# Nanobody variants against a Brevundimonas DUF7662 domain-containing protein

Target, the DUF7662 domain-containing protein: MAKYDPLRDYLLRQRAAEVDLSFREIERKLGYMLPNRAARPEWWASAGAPGPGEVQKQAWRAAGYDAALVGEERVQFRRHSMPATAE

Starting nanobody (VHH): QWQLVESGGGLVQAGGSLRLSCTASGFTGRILRSGWYRQTAGNEREWVAFITIFGVENYADSVKGRFTISRDNAKNTVYLQMNSLKPEDTAVYYCATLAEVDPSSSDVKTYWGQGTPVTVSS

This is the structural model for those sequences.
């Protein structure tokens, strides 16, 4: 069971093209605190395919969303229209 | 091992309808979402619609109200009902299945069908 599966599953249930969550809301879904790195915009940004140390990005990308930090401890998940990378 | 079998494409006049099917087999991990992308020559694949493991349907703005995605779990098949077709819908439609690599893995991968040509004539 991956660390961010609860966030992935929550997003898989969402119908909306845009989902806004605070860090508190995300932590409540996860059951633990986000790492300090989550305060950095690049921790959320979805440029390119997720690298080995980017398991959090795999979670919302698997649900069909890109993420961006849109304020102090607020995250916007937006349905991405770009094609998935061929695997 | 794994397999995605697509059907339902072809030539249709504008205003007409087609129903695409995609049947999945041989996957060892859970299928988290299934859907379609489409591609015209010289362009990147464009997302069309998907349905999640929880049954939530999602559509690109360009097809909302005209296309409907659905799933028959007994047959492991996802359907795309395409109504009110326009020449702009002409493309190769690819079934895309995002699944866990295996039951014990957190890794996910997108698996692609062979592509189904759809031509909408004016």
């Amino acid at each position: 069971m991956a660390k961010y599966d609860p966030l992935r599953d929550y997003l898989l249930r969402q119908r909306a093209a845009e989902v806004d969550l605070s860090f508190r809301e995300i932590e409540r879904k996860l059951g633990y605190m986000l790492p300090n790195r989550a305060a950095r915009p690049e921790w959320w940004a979805s440029a390119g395919a997720p690298g080995p140390g980017e398991v959090q990005k795999q979670a919302w990308r698997a649900a069909g969303y890109d993420a961006a930090l849109v304020g102090e401890e607020r995250v916007q998940f937006r349905r991405h229209s770009m094609p998935a990378t061929a695997e | 091992q794994w397999q995605l079998v697509e059907s339902g494409g072809g030539l249709v006049q504008a205003g007409g309808s087609l129903r695409l099917s995609c049947t999945a087999s041989g996957f060892t991990g859970r299928i988290l979402r299934s859907g379609w992308y489409r591609q015209t020559a010289g362009n990147e694949r464009e997302w069309v619609a998907f349905i999640t493991i929880f049954g939530v349907e999602n559509y690109a703005d360009s097809v909302k109200g005209r296309f409907t995605i659905s799933r028959d779990n007994a047959k492991n098949t996802v359907y795309l009902q395409m109504n009110s077709l326009k020449p702009e819908d002409t493309a190769v439609y690819y079934c895309a299945t995002l699944a866990e690599v295996d039951p014990s893995s957190s890794d996910v991968k997108t698996y692609w069908g062979q592509g189904t040509p759809v031509t909408v004539s004016s």

Numbering is sequential along each chain. All structures and binding effects here were computed, and none was measured.

The site combined helical surface around target R8, D9, L12, R13, Q58 and A62 with a strand residue, R79, and neighbouring loops, including both ends of the chain. It offered several arginines, whose side chains can form polar bonds at the tip and hydrophobic contacts along the stem.

In the starting nanobody, CDR1 faced target R8 and the backbone of R61 and A62. CDR2 covered the target from D9 to R15 and reached R79, CDR3 met A2, R8, A62 and E87, and the framework lay against R79 and P83. Each mutant was built on, and compared with, the incumbent, the best design up to that point.

## 1. F54G and D107P

F54G in CDR2, with D107P in CDR3, was expected to hurt. Binder F54 had rested on target D9, L12 and R13, while binder D107 only grazed target Q58. The mutant could not be placed reliably. Plausibly, glycine left the helix uncovered, although proline may also have strained CDR3.

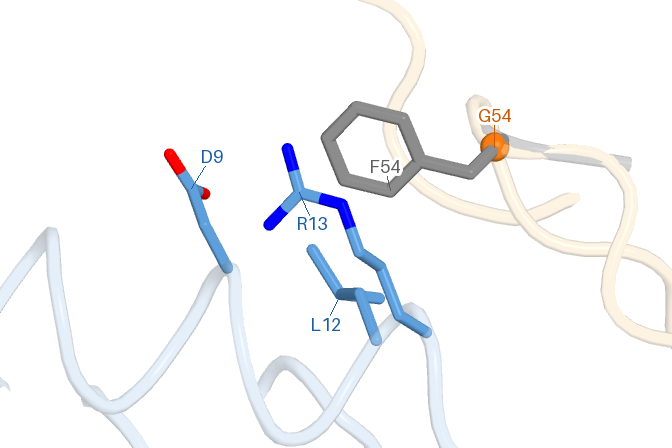
F54G overlaid on the earlier pose, with the old side chain gray, the new residue orange and target D9, L12 and R13 blue. Here and below, any dashes link polar atoms that lie close in one sampled model; the description keeps to bonds found in a majority of the models.

## 2. N58E and D107S

The predicted effect of N58E with D107S was negative. Binder N58, in CDR2, had hydrogen-bonded to target R79 and packed against it. Glutamate might seem a natural partner for arginine, but no dependable complex emerged to support a salt bridge. Its extra length may have been awkward.

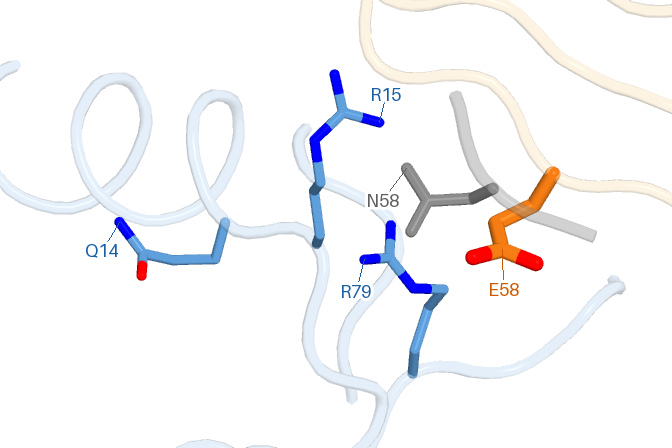
N58E beside target Q14, R15 and R79.

## 3. G55D and S106G

G55D in CDR2 and S106G in CDR3 were together expected to help, and this mutant became the incumbent. Binder D55 brushed target R15, where glycine had made no lasting contact. Binder G106 traded serine's packing on target A2 for light contact with A2, D5 and Q58.

The clearer gains lay elsewhere: binder Y37 and F50 both packed against target M82, and Y37 hydrogen-bonded to its backbone. Perhaps a more flexible CDR3 let the nanobody settle differently, but neither substitution was isolated.

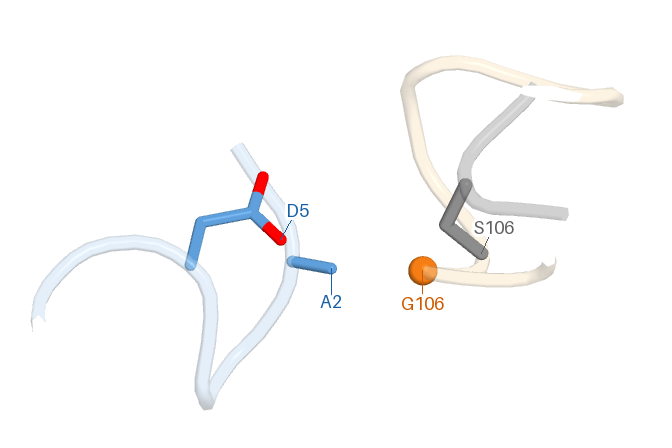
S106G with target A2 and D5.

## 4. L32R and D107E

For L32R with D107E, the predicted effect was strongly negative. Binder L32, in CDR1, had lain against target R8, and binder D107 hydrogen-bonded to target Q58 in the incumbent. The mutant's placement was uncertain, but repulsion between the new arginine and target R8 was a reasonable suspect.

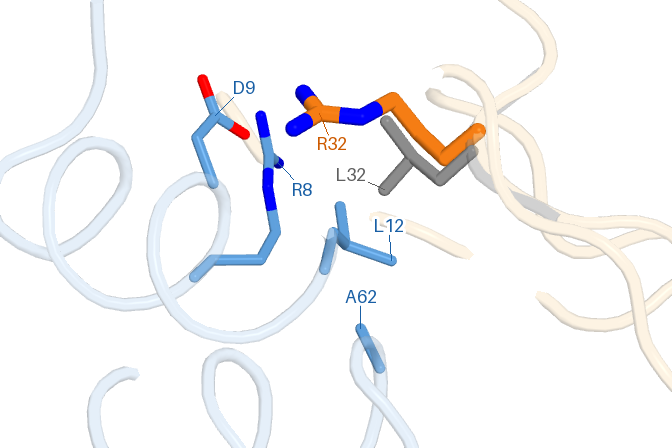
L32R superposed on the earlier pose, near target R8, D9, L12 and A62.

## 5. F54W and N58W

Two tryptophans in CDR2, F54W and N58W, were expected to hurt badly. No convincing binding mode remained. The larger rings may have crowded the target helix at L12 and R13 or the space beside R79, and the amide that had bonded to that arginine was gone.

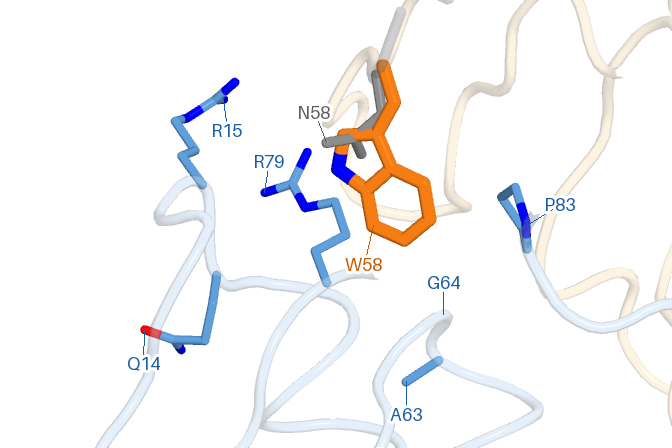
N58W among target Q14, R15, A63, G64, R79 and P83.

## 6. I53F and T110K

I53F in CDR2 with T110K in CDR3 had a negative predicted effect. Where threonine had merely skimmed target E87, binder K110 formed a salt bridge, and it also hydrogen-bonded to the target A84 backbone. Binder F53 lost only isoleucine's faint contact with target L12. These contacts looked favorable on balance and did not explain the result.

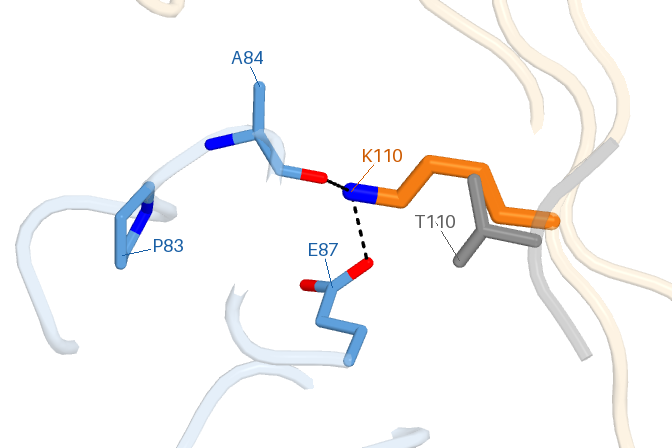
T110K with target P83, A84 and E87.

## 7. T52F and F54E

The CDR2 pair T52F and F54E was expected to hurt severely. Binder T52 had both packed against target L12 and hydrogen-bonded to its backbone, a bond that a phenylalanine side chain cannot make. Binder E54 would also have put an acid near target D9. Either could have contributed, though the mutant gave no trustworthy structure.

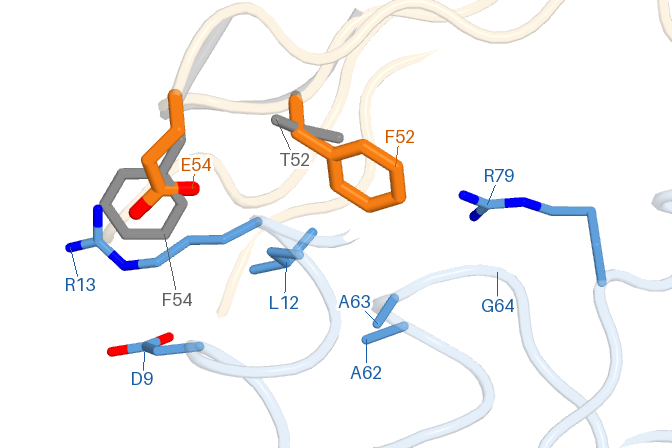
F54E and T52F laid onto the earlier pose, with target D9, L12, R13, A62, A63, G64 and R79.

## 8. T52I and V108H

The predicted effect of T52I with V108H was strongly negative, and the complex was left unresolved. Isoleucine kept threonine's branching but lacked its hydroxyl. In CDR3, binder V108 had sat against target A62 while its backbone bonded to target Q58, and the larger, more polar histidine may have fitted poorly there.

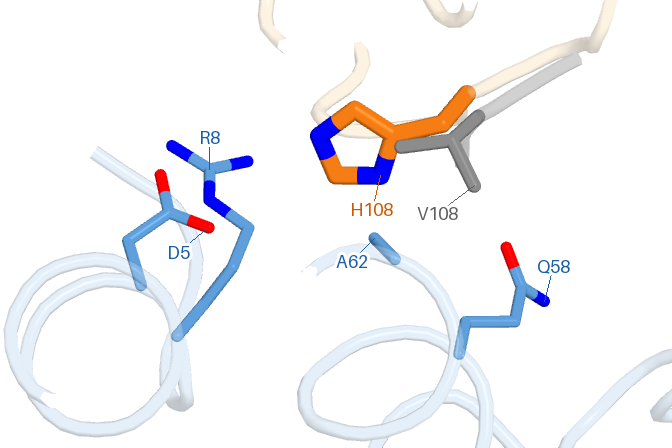
V108H on the earlier pose, with target D5, R8, Q58 and A62.

## 9. T52S and F54L

T52S with F54L was expected to hurt greatly. Serine retained a hydroxyl and leucine remained hydrophobic, yet the nanobody found no well-defined position. This suggested that shape mattered around target L12 and R13, through threonine's methyl group, phenylalanine's ring or both.

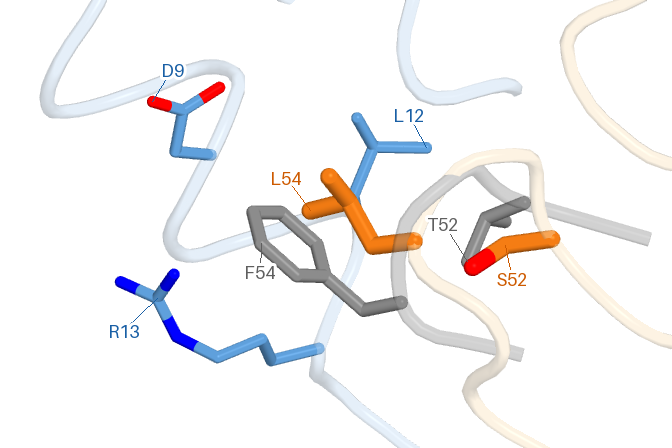
F54L and T52S beside target D9, L12 and R13.

## 10. G106S and K109Y

In CDR3, G106S with K109Y gave a negative predicted effect. Both positions stayed in marginal contact, binder 106 with target A2 and Q58, and binder 109 with target E87. Binder W47 and N58 gained packing on target R79, but binder Y37 and F50 let go of target M82. Those M82 contacts had arrived with glycine and left with serine, hinting that position 106 influenced them.

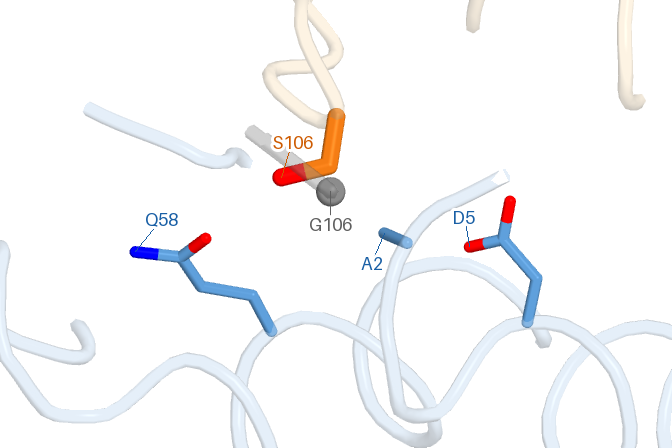
G106S near target A2, D5 and Q58.

## 11. N58T and P103S

N58T, paired with P103S in CDR3, was expected to hurt. Binder T58 leaned on target R79 without asparagine's hydrogen bond. Binder S103 grazed only target M1, whereas proline had also reached A2 and D5, and binder R33 lost its bond to the target R61 backbone. The missing hydrogen bonds offered a likely explanation.

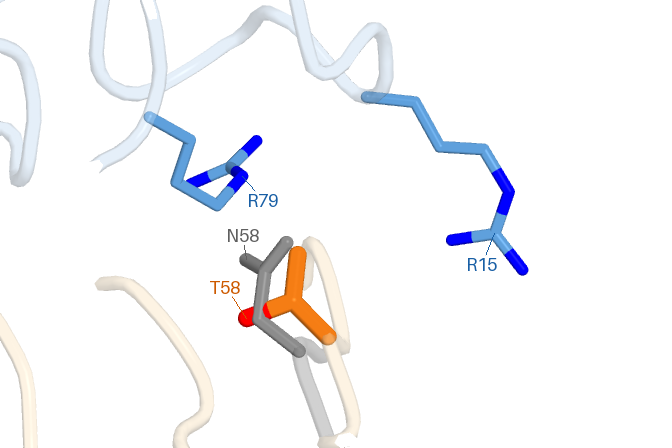
N58T with target R15 and R79.

## 12. D55N and S104I

The predicted effect of D55N with S104I was positive, and both joined S106G in the new incumbent. Little changed locally: binder N55 gave up a glancing contact with target R15, and binder I104, in CDR3, brushed target M1 as well as A2.

Elsewhere, binder W47 and N58 gained packing on target R79, and W47 formed a main-chain hydrogen bond with target S81. Binder F50 and W112 lost their packing on target M82 and A84, respectively. The benefit may therefore have been indirect.

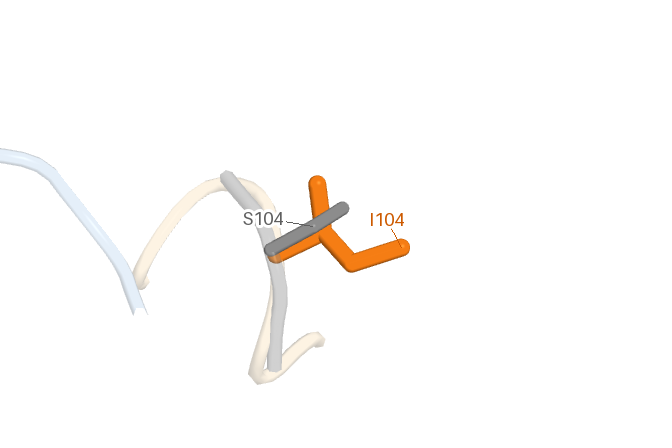
S104I, with no target residue close enough to draw.

## 13. L32I and I104P

L32I with I104P was expected to hurt considerably. Binder I32 kept the contact with target R8 and added L12, while binder P104 lost the light touch on target M1 and A2. Such modest changes did not account for so large a drop, though proline may have distorted CDR3.

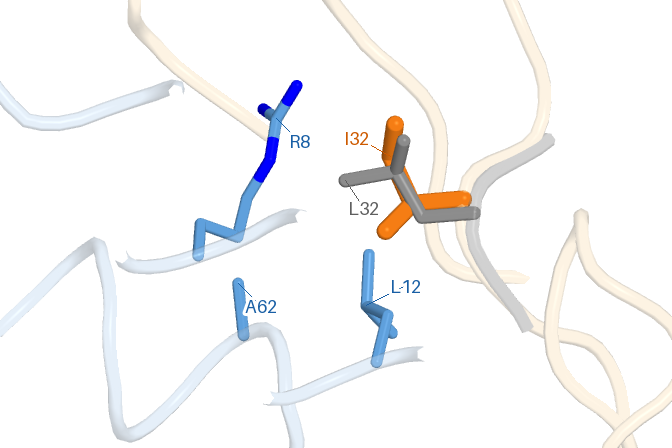
L32I beside target R8, L12 and A62.

## 14. V56W and G106N

V56W with G106N had a strongly negative predicted effect. Binder V56, in CDR2, had nestled against target R13 and R15, and binder G106 had lightly met target A2 and Q58. Both substitutions added bulk, so crowding was plausible, but the modelled complex was too uncertain to locate it.

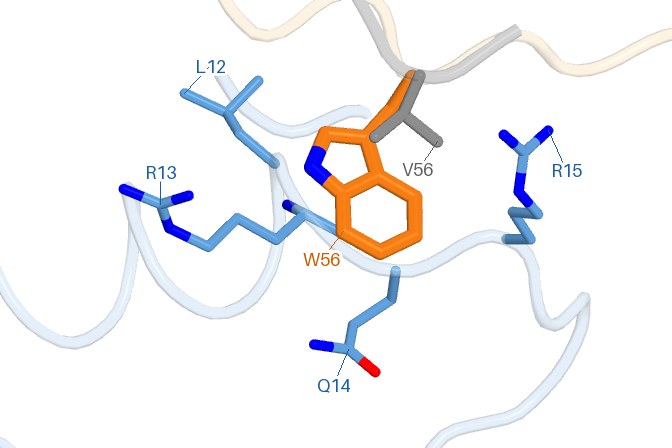
V56W overlaid on the earlier pose, with target L12, R13, Q14 and R15.

## 15. E100L and S105G

The CDR3 substitutions E100L and S105G were expected to hurt. Binder E100 had formed a salt bridge with target R8, despite lying near the like-charged D5, whereas leucine hardly reached that arginine. Binder G105 lost a faint contact with target V55, and the bond between binder W47 and target S81 disappeared. The salt bridge seemed worth more than the repulsion cost.

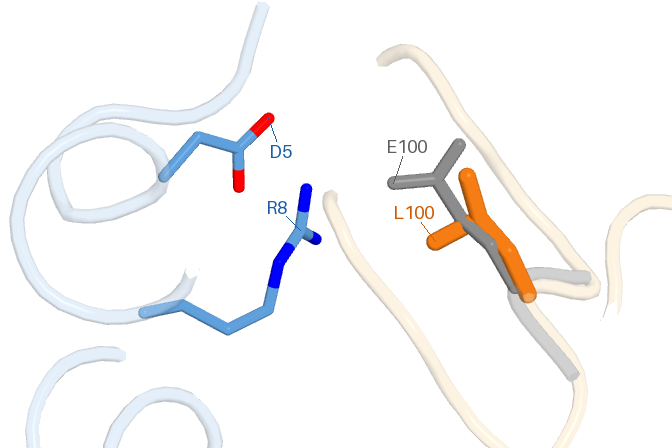
E100L with target D5 and R8.

## 16. N58T and G106T

With N58T and G106T, the predicted effect was sharply negative, and no credible pose was obtained. Binder T58 had already failed to hydrogen-bond to target R79 in mutant 11. A branched residue in place of binder G106 may additionally have restricted the CDR3 backbone.

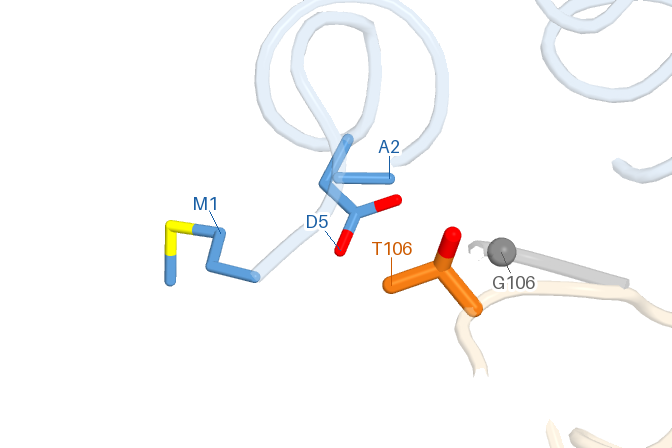
G106T near target M1, A2 and D5.

## 17. R33L and V56W

R33L in CDR1, together with V56W, was expected to hurt a great deal. Binder R33 had hydrogen-bonded to the backbone of target R61 and A62 and packed on A63. Leucine's side chain could not supply those bonds. However, both mutants containing V56W lacked a reliable placement, so the tryptophan alone might have been responsible.

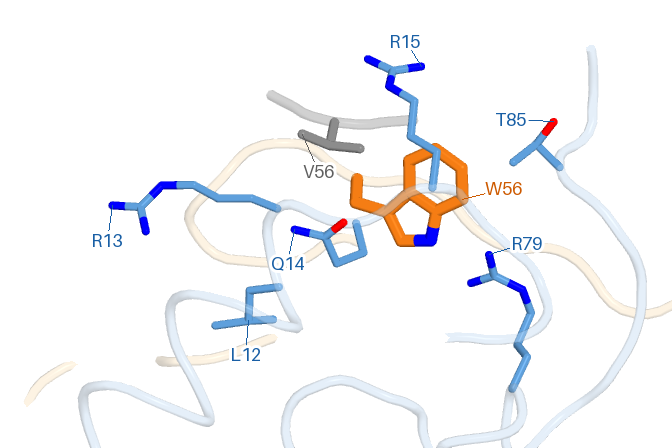
V56W among target L12, R13, Q14, R15, R79 and T85.

## 18. F54M and D107N

The predicted effect of F54M with D107N was large and negative, with no clear binding geometry. Flexible methionine may have been a poor replacement for a flat ring on target D9, L12 and R13. Binder D107 had only skimmed target Q58, although losing its charge could also have mattered.

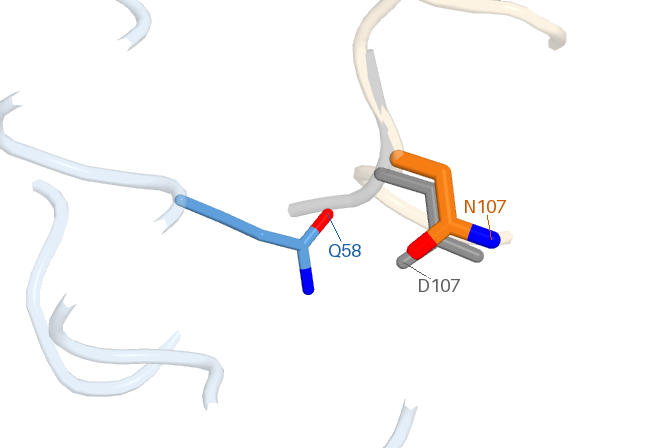
D107N superposed on the earlier pose, beside target Q58.

## 19. R33M and E57P

R33M, with E57P in CDR2, was expected to help, and both were carried forward. Binder M33 gave up arginine's bonds to the target backbone but kept the packing on target A63 and added M82. Binder P57, like the glutamate before it, only grazed target R15.

The surroundings rearranged. Binder R30 gained a salt bridge with target D9, and binder F50 packed on target S81. Binder W47 shifted from target R79 to M82 and lost its S81 hydrogen bond, while binder Y37 left target P83. Methionine may have suited the nonpolar patch and proline may have stiffened CDR2, but their contributions could not be separated.

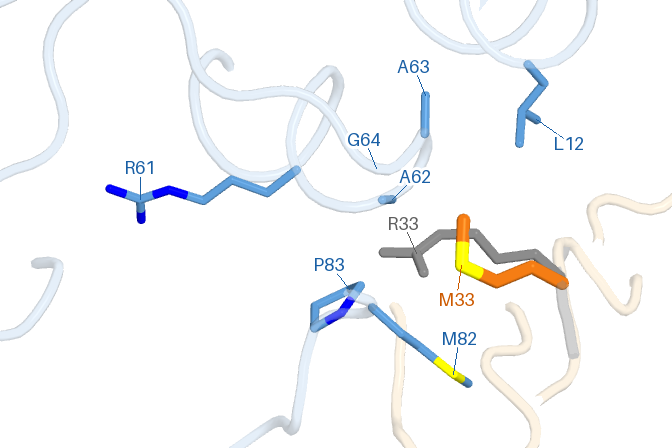
R33M with target L12, R61, A62, A63, G64, M82 and P83.

## The resulting design

Mutant 19 was the best overall, with predicted binding far better than that of the start. It carried R33M, G55N (by way of aspartate), E57P, S104I and S106G.

Final sequence: QWQLVESGGGLVQAGGSLRLSCTASGFTGRILMSGWYRQTAGNEREWVAFITIFNVPNYADSVKGRFTISRDNAKNTVYLQMNSLKPEDTAVYYCATLAEVDPISGDVKTYWGQGTPVTVSS

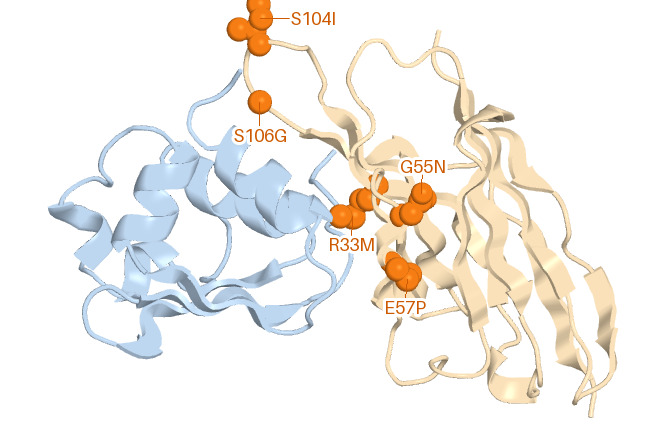
The whole final complex, with the target pale blue, the binder pale orange and side chains that differ from the start as orange spheres.

## What this target wants from a binder

Because substitutions came in pairs, preferences at single positions remain inferences. In CDR2, the predictions favored a small, branched hydrogen-bonding residue, T52, on target L12, and a phenyl ring, F54, over target L12 and R13. They also favored a compact hydrophobe, binder V56, along target R13 to R15, and a short amide, binder N58, which finally packed on target R79 and bonded to the H80 backbone.

Around the target's charged helix, they favored leucine at binder 32 and an acid at binder 100, both meeting target R8, with binder R30 pairing with target D9. Aliphatic binder L98 and V108 covered target A62, and glycine was preferred at binder 106, whose backbone ended up bonded to target Q58.

The target's tail drew largely nonpolar partners in the final model. Binder M33, W47, F50 and A96 surrounded target M82, while the hydroxyl-bearing binder residues Y37 and T110 hydrogen-bonded to the tail's backbone.

The predictions disfavored mutants that replaced binder T52, F54 or N58, put positive charge at 32, removed the acid at 100, added bulk at 56, 106 or 108, or placed proline at 104. Changes to binder D107 also fared poorly, but always alongside another suspect substitution.